# Designing a minibinder for a Paraburkholderia PAAR domain protein

The target is a PAAR domain-containing protein from Paraburkholderia.

Target sequence: MAERAHIYEGDHTTAGGTVADGIDGTGYNGRRMGYIGAHVTCPACGTTGRIGKNGERFEQDWYGKVPALEGDFCLCACNPKPALIASLHAWAVGDGREDG

Starting binder: NFKMNPQLVSFVLRPLRRAFPGYSLREAYEIAQQMAQEHVEEFAELQRRMEIGDISEEELARAGERFVEIFREVARRRAA

Predicted structure:
Amino acid sequence: MAERAHIYEGDHTTAGGTVADGIDGTGYNGRRMGYIGAHVTCPACGTTGRIGKNGERFEQDWYGKVPALEGDFCLCACNPKPALIASLHAWAVGDGREDG
Amino acid sequence: NFKMNPQLVSFVLRPLRRAFPGYSLREAYEIAQQMAQEHVEEFAELQRRMEIGDISEEELARAGERFVEIFREVARRRAA
């Protein structure tokens, strides 16, 4: 099963963007976890995007927020959409699907 | 009561998935939640230390071994 790293506040995109929001009560070393829908700045197109899912994952929600993973999209005005780049690879989760 | 945040869930599940590959991710997750409920103080303290970065590689490895021990106990009881 492939593992994908968690995304944190301050992590960048392939277009130089920066994750600008996080989940309260989470984090590592003082940076909160990014989540689906969190704001991401994007200097390449000058818009503020939001994190969009790229592929399935073992989903958990934490107070209504789903943690973002490396490779998720920055949904800004860029085309193609930039991808999120993780700065921390020690913490990862499998991206495999569980059939019920 | 106590609920592991997503980062702690990922940290706990990783060694369990490696040690017990016969369990589905959902099954392992359910057992891990029971582990945390039975050892609240231990898991809550670990969660807090991870958030502030106050945990060494040695402590991480030892925690992984500890999770495997606890999982074995809980899984045995659930199968009975």
């Amino acid at each position: 099963m492939a593992e994908r790293a968690h995304i944190y506040e301050g992590d960048h995109t392939t277009a130089g963007g920066t994750v600008a929001d996080g989940i309260d009560g989470t984090g590592y070393n003082g940076r909160r976890m990014g989540y689906i829908g969190a704001h991401v700045t994007c200097p390449a197109c000058g818009t503020t995007g939001r994190i969009g899912k790229n592929g399935e994952r073992f989903e958990q929600d934490w107070y209504g927020k789903v943690p973002a993973l490396e490779g998720d999209f920055c949904l800004c005005a860029c085309n193609p959409k930039p991808a999120l780049i993780a700065s921390l690879h020690a913490w990862a989760v499998g991206d495999g699907r569980e059939d019920g | 009561n106590f609920k592991m945040n997503p980062q702690l869930v990922s940290f706990v599940l990783r060694p369990l998935r490696r040690a017990f590959p016969g369990y589905s991710l959902r099954e392992a997750y359910e057992i891990a939640q029971q582990m945390a409920q039975e050892h609240v103080e231990e898991f809550a303290e670990l969660q807090r230390r991870m958030e502030i970065g106050d945990i060494s590689e040695e402590e991480l490895a030892r925690a992984g071994e500890r999770f495997v021990e606890i999982f074995r106990e809980v899984a045995r009881r659930r199968a009975a």

All structures and outcomes here are computed rather than measured, so real binding may differ.

Mutant 1. The binder's F11 grazes the target's W91, while its E51 lies against target T26 and forms backbone hydrogen bonds with N29 and G30. How would F11→Q and E51→K change the interaction? Result: They are predicted to leave it much the same, and the starting design stays. Q11 rests on W91, and K51 keeps the bond to N29. Backbone bonding needs no particular side chain, which may explain why reversing the charge is tolerated.

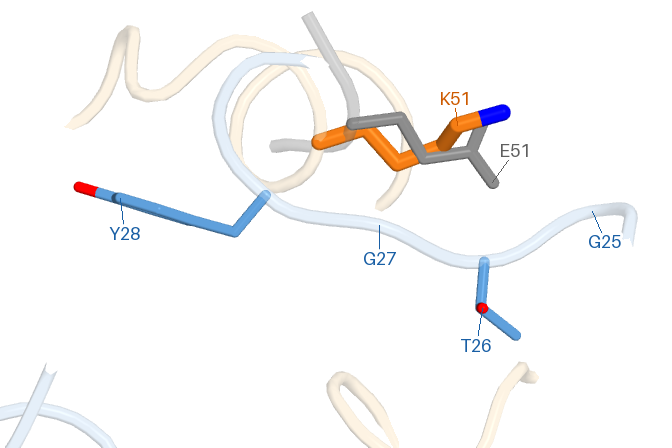
E51→K near target G25, T26, G27 and Y28, with the old side chain gray, the new one orange and target residues blue. In every panel, a dashed line is a polar contact in that particular model; a bond that most other predictions lack is treated as absent in the text.

Mutant 2. S10, in the binder's first helix, touches and hydrogen-bonds to the target's H6. Is S10→E likely to strengthen predicted binding? Result: No, it probably weakens it greatly. The mutant cannot be placed reliably on the target. Glutamate may be too long for this site, and its charge costly to bury.

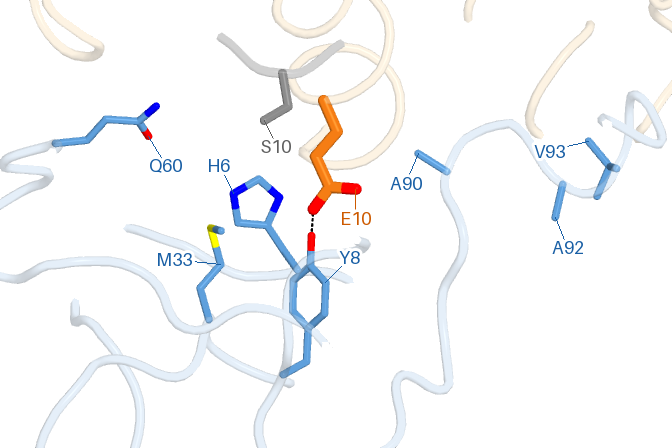
S10→E among target H6, Y8, Q60 and A92.

Mutant 3. The binder's Q7 hydrogen-bonds to the target's Y8 and G27 backbone and touches Y28 and M33. Its L25, in the second helix, meets target F58 and E98. Is predicted binding impaired by Q7→E and L25→S? Result: Yes, impaired, and the binding position becomes uncertain. Glutamate lacks glutamine's hydrogen-bond donor and serine offers little nonpolar surface, so either could be responsible.

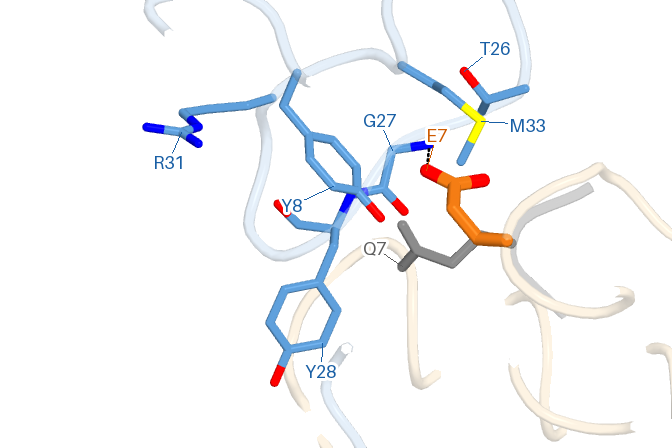
Q7→E beside target Y8, G27, Y28 and M33.

Mutant 4. The binder's R26 only brushes the target's F58. Would the R26→K mutant be expected to bind less well than the best design so far? Result: No, comparable binding is predicted, and the substitution is not kept. K26 has no lasting target contact, but it preserves the charge and there was apparently little to lose.

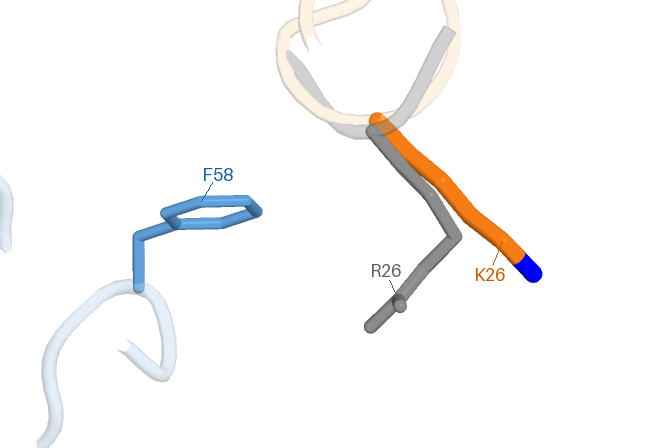
R26→K near target F58.

Mutant 5. The binder's N5 hydrogen-bonds to the target's G25 backbone and lies against T26 and W62. Its M50 rests on target W91, and its G53 skims N29. How would N5→V, M50→F and G53→N change the interaction? Result: They are predicted to weaken it greatly, leaving no dependable arrangement. Valine cannot make asparagine's hydrogen bond and the other two add bulk, but their effects cannot be separated.

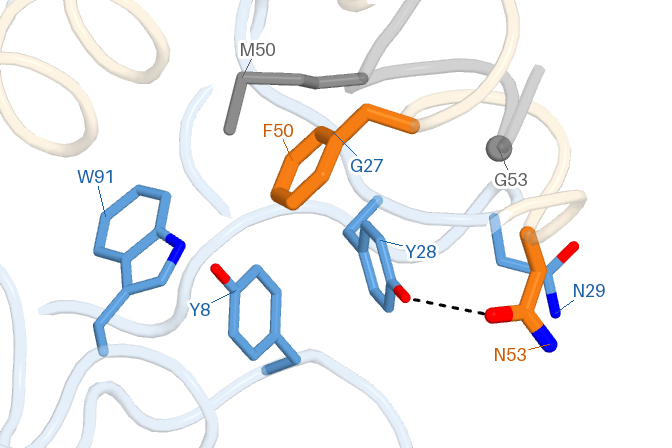
M50→F and G53→N near target Y28, N29 and W91.

Mutant 6. The binder's F11 is at the edge of the target's W91, and its Y29 lies against target F58. Are F11→R and Y29→W likely to strengthen predicted binding? Result: No, they probably weaken it. The docking is too uncertain to read. The added charge or the larger ring might fit poorly beside these aromatic residues.

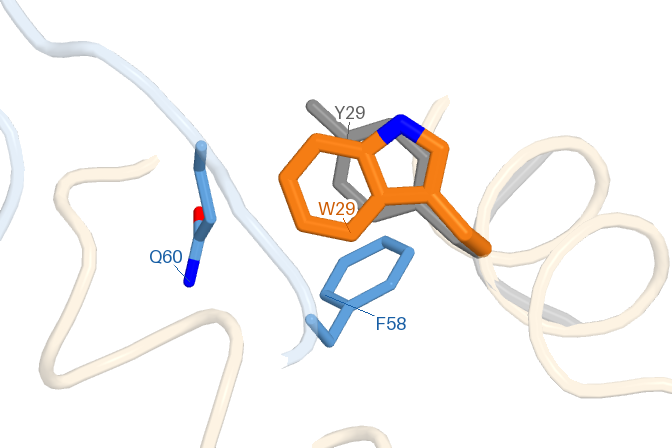
Y29→W near target F58 and Q60, with the mutant laid onto the earlier design's pose.

Mutant 7. The binder's Q7 bonds to the target's Y8 and G27, and its M50 covers part of target W91. Is predicted binding impaired by Q7→M and M50→S? Result: Yes, impaired, with no trustworthy placement. One substitution removes a hydrogen-bonding amide and the other shortens a nonpolar side chain, and both could contribute.

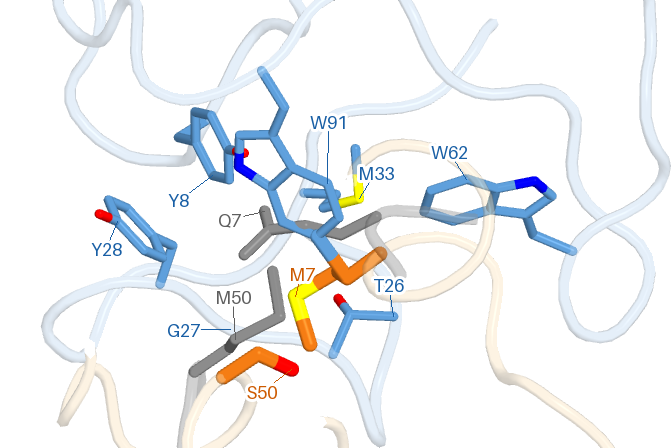
Q7→M and M50→S near target Y8, G27, Y28 and W91.

Mutant 8. The binder's F11 grazes target W91, L25 meets target F58 and E98, and E51 touches target T26 while pairing backbones with N29 and G30. Would a mutant with F11→Y, L25→W and E51→Q be expected to bind less well? Result: No, better binding is predicted, and this becomes the best design so far. Y11 settles against W91, and W25 spreads over the target's E3, F58, V93 and G94. Q51 keeps the backbone pairing and adds a hydrogen bond to the G25 backbone. Broader aromatic contact and the new amide plausibly outweigh a few contacts lost by the binder's Q7 and S10, though no single substitution can be credited.

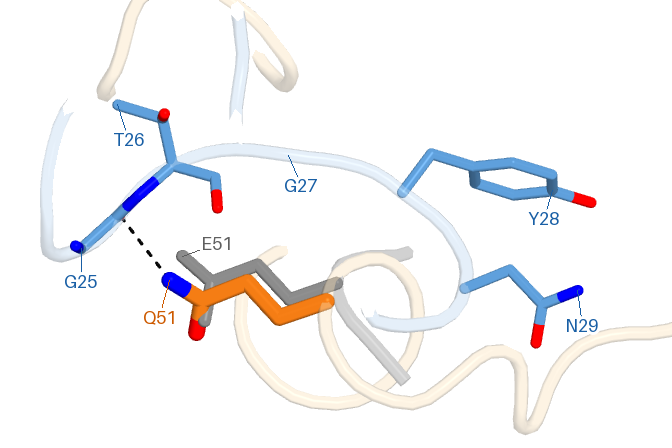
E51→Q beside target G25, T26, G27, Y28 and N29.

Mutant 9. The side chains of the binder's N5 and Q51 both bond to the target's G25 backbone, and its Q7 bonds to target Y8. How would N5→L, Q7→N and Q51→M change the interaction? Result: They are expected to weaken it severely. No convincing complex emerges, perhaps because two amides disappear and the third is shortened, all around one target loop.

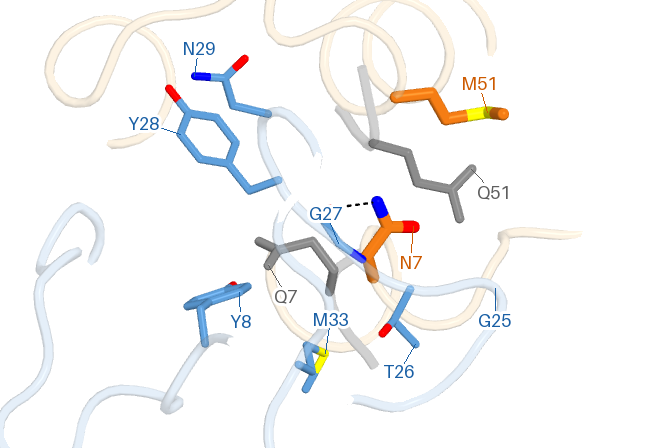
Q7→N and Q51→M near target Y8 and the loop from G25 to N29.

Mutant 10. I52, in the binder's third helix, only just reaches the target's N29. Is I52→A likely to strengthen predicted binding? Result: No, it probably weakens it. A52 still brushes N29, and the binder's P6 and S10 even gain hydrogen bonds to target Q60, so the contacts do not explain the decline.

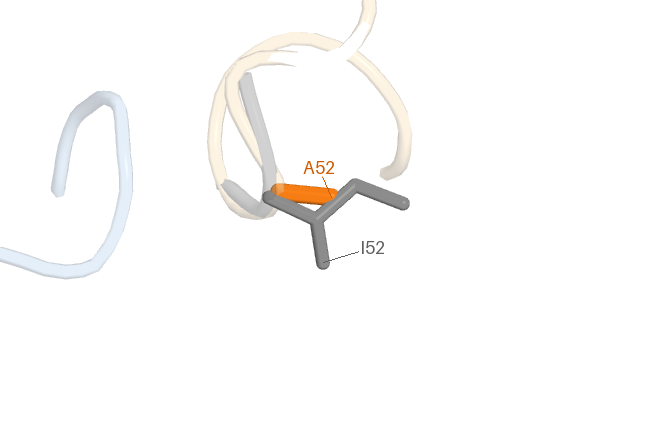
I52→A, with no target residue close enough to be drawn.

Mutant 11. Neither S24, in a binder loop, nor E65, in its fourth helix, has a lasting contact with the target. Is predicted binding impaired by S24→T and E65→R? Result: Not at all; it's enhanced, and both are carried forward. T24 just reaches the target's D99, while R65 stays out of contact. These contacts hardly explain the gain, though a more positive binder might suit the target's acidic residues.

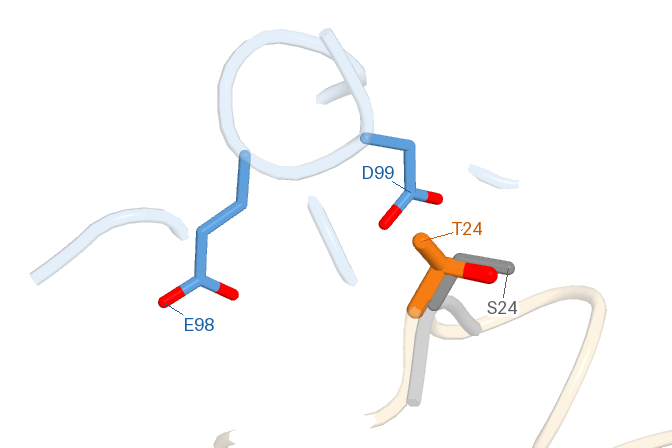
S24→T near target E98 and D99.

Mutant 12. In the binder's first helix, Q7 bonds to target Y8, R14 forms a salt bridge with target E3 and bonds to the A90 backbone, and R17 pairs with target E98. Would a mutant with Q7→L, R14→F and R17→Q be expected to bind less well? Result: Yes, far weaker binding is predicted, and the pose is unreliable. Removing both salt bridges along with Q7's hydrogen bond is a likely cause.

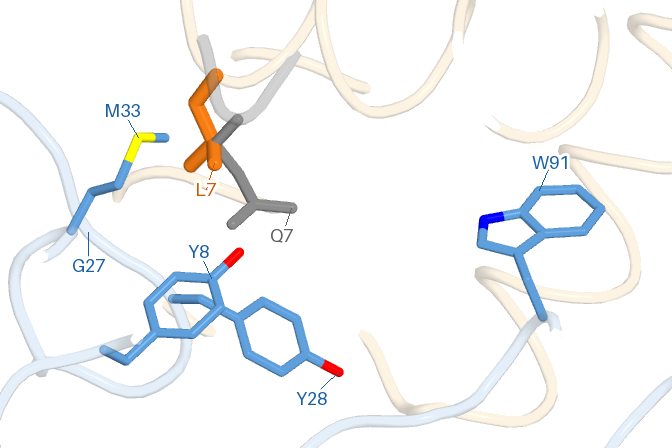
Q7→L among target Y8, G27, Y28 and W91.

Mutant 13. L60, in a binder loop, leans on the target's W91. How would L60→P change the interaction? Result: It is predicted to strengthen it, giving a new best design so far. P60 has no sustained target contact. However, the binder's S10 trades its bond to target H6 for one to the A92 backbone and meets W91, while its R14 reaches A92. Proline may stiffen the loop or let the first helix seat differently.

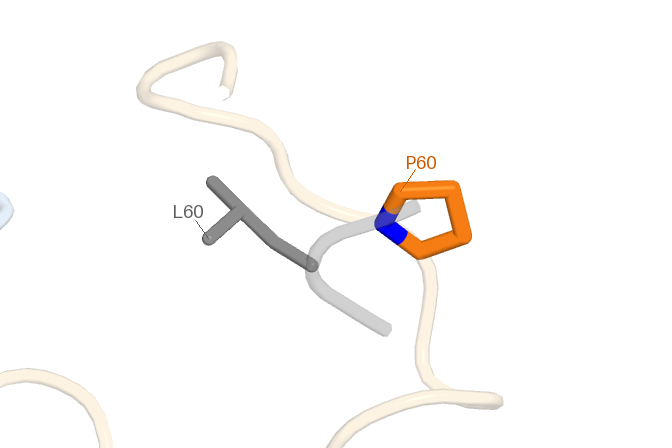
L60→P, with the old binder laid onto the new pose and no target residue close enough to be drawn.

Mutant 14. The binder's N5 bonds to the target's G25 backbone, and its R14 engages target E3 and the H89 and A90 backbones. Its S56 skims target Y28 and W91. Are N5→Y, R14→K and S56→Y likely to strengthen predicted binding? Result: No, they probably weaken it greatly. Y5 bonds to the target's G27 backbone instead, Y56 merely brushes Y28, and K14 only grazes A90. Lysine keeps the charge but lacks arginine's branched array of donors, which may account for part of the loss.

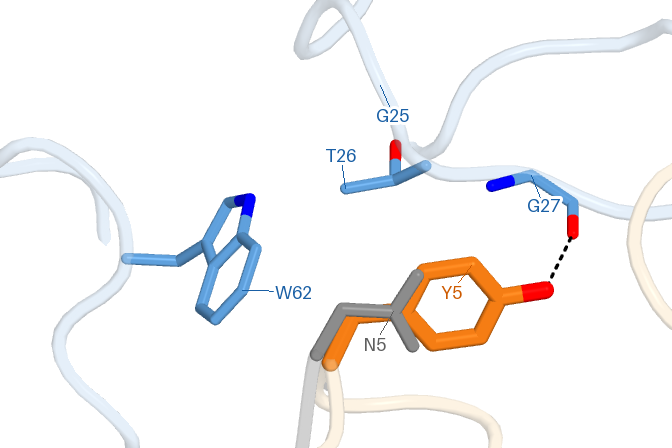
N5→Y beside target G25, T26, G27 and W62.

Mutant 15. The binder's W25 spans the target's E3, F58, V93 and G94. Is predicted binding impaired by W25→N? Result: Yes, severely. N25 touches only target F58 and G100, and the binder's Q7 and S10 lose hold of target W91. This lone substitution suggests that a broad ring here helps seat the whole binder.

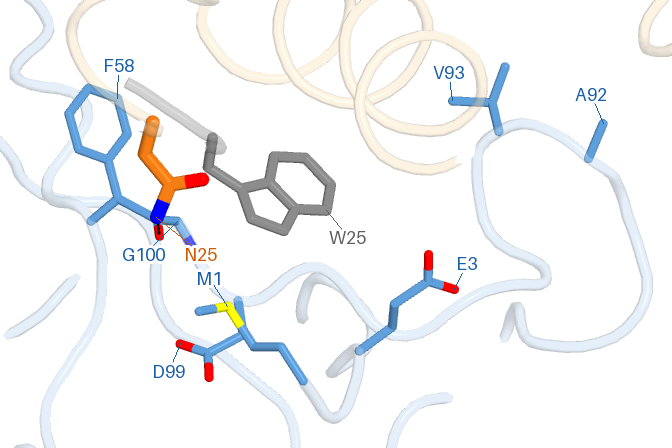
W25→N near target E3, F58, V93 and G100.

Mutant 16. The binder's P6 nestles among the target's T26, M33, Q60, W62 and P67, and its E57 lies against target Y28, A90 and W91. Would a mutant with P6→K and E57→D be expected to bind less well? Result: Yes, much weaker binding is predicted, with no credible docking. A long, charged lysine probably suits proline's snug site poorly, though the shorter aspartate may also lose contact.

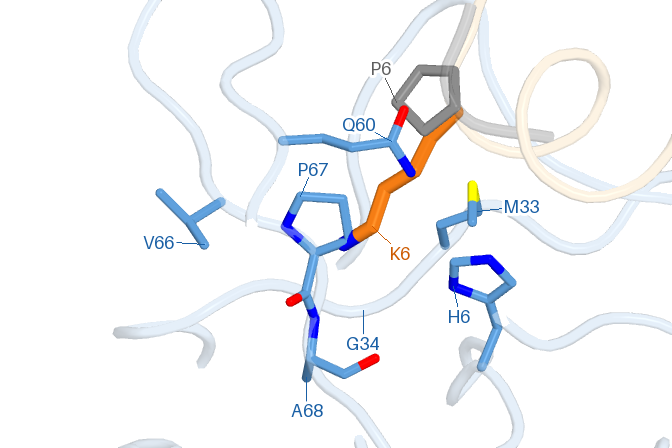
P6→K among target M33, Q60 and P67, with the mutant laid onto the earlier design's pose.

Mutant 17. G53, in a binder loop, lightly touches the target's Y28 and N29. How would G53→A change the interaction? Result: It is expected to weaken it. A53 still brushes N29, but despite some gains elsewhere, the binder's R14 loses its links to target E3 and A90, and its S10 loses the bond to A92. Glycine may permit a turn that alanine strains, shifting the binder.

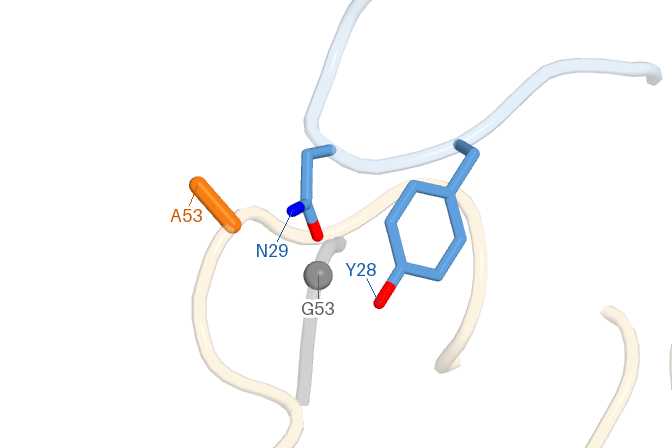
G53→A near target Y28 and N29.

Mutant 18. The binder's Y29 rests against the target's F58. Is Y29→Q likely to strengthen predicted binding? Result: No, it probably weakens it greatly. Q29 still meets F58, but the binder's Q7 loses contact with target Y28 and W91, and its S10 also leaves W91. Tyrosine's ring may brace the binder in a way that a flexible amide cannot.

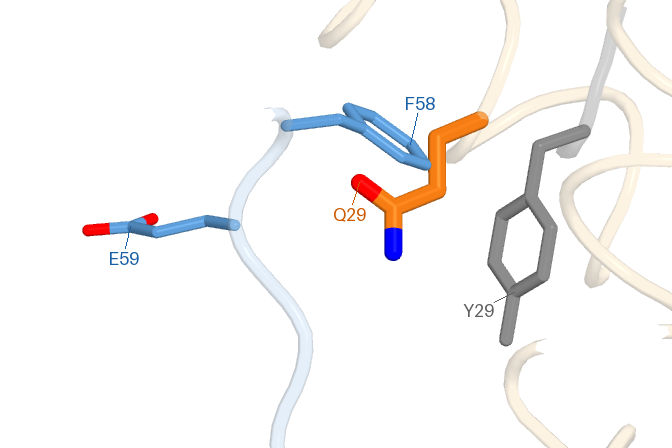
Y29→Q beside target F58 and E59.

Mutant 19. The binder's M4 grazes target W62, Q7 bonds to target Y8 amid G27, Y28 and W91, and R17 touches target M1. Is predicted binding impaired by M4→K, Q7→M and R17→Y? Result: Yes, heavily, and the binder finds no reliable position. Losing Q7's hydrogen bond is a plausible cause, although Q7 is never changed alone.

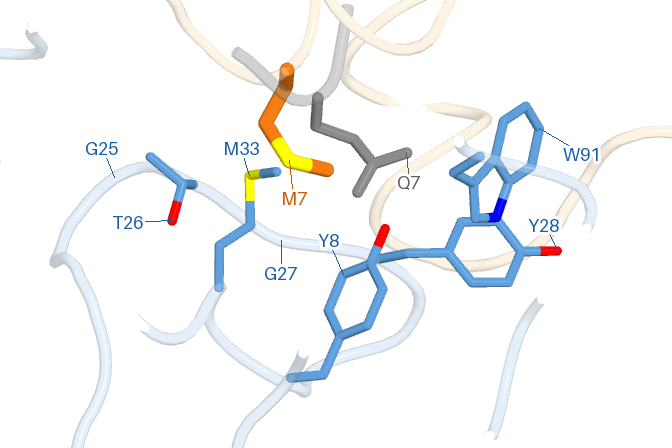
Q7→M near target Y8, G27, Y28 and W91, with the mutant laid onto the earlier design's pose.

The best design overall is mutant 13, carrying F11→Y, S24→T, L25→W, E51→Q, L60→P and E65→R. It has a confidently modelled interface and is predicted to bind far better than the starting design.

Final binder: NFKMNPQLVSYVLRPLRRAFPGYTWREAYEIAQQMAQEHVEEFAELQRRMQIGDISEEEPARAGRRFVEIFREVARRRAA

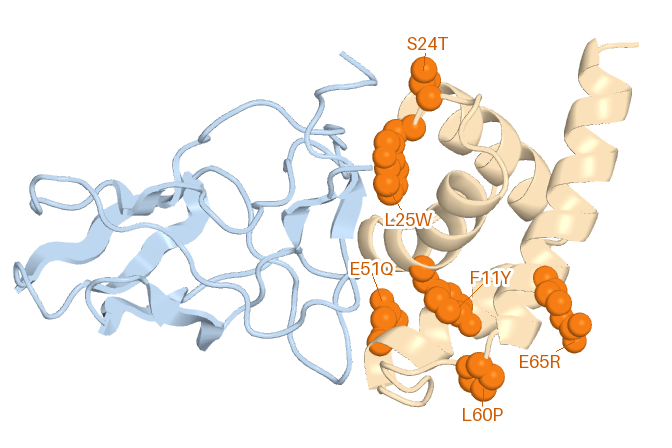
The final complex, with the target pale blue, the binder pale orange and side chains that differ from the start as orange spheres.

What does this target want from a binder? The predictions favor aromatic side chains around its F58, with the binder's W25 and Y29 best supported by single substitutions. They also favor surrounding target W91 with binder residues such as Y11, M50 and E57, and fitting a compact P6 beside target M33 and W62.

The favored polar contacts come from amides at binder positions 5, 7 and 51, which bond to target G25 and Y8, and from R14, which links target E3 to the H89 and A90 backbones. Evidence for these comes from combined substitutions, and position 51 also tolerates lysine in one such pair. A small S10 suits the site beside target A92, while I52, G53 and P60 seem to help indirectly.

The predictions argue against glutamate at binder position 10, polar amides in place of the rings at 25 and 29, and alanine at 52 or 53. Less certainly, they discourage lysine at 6 and any replacement of N5, Q7 or R14.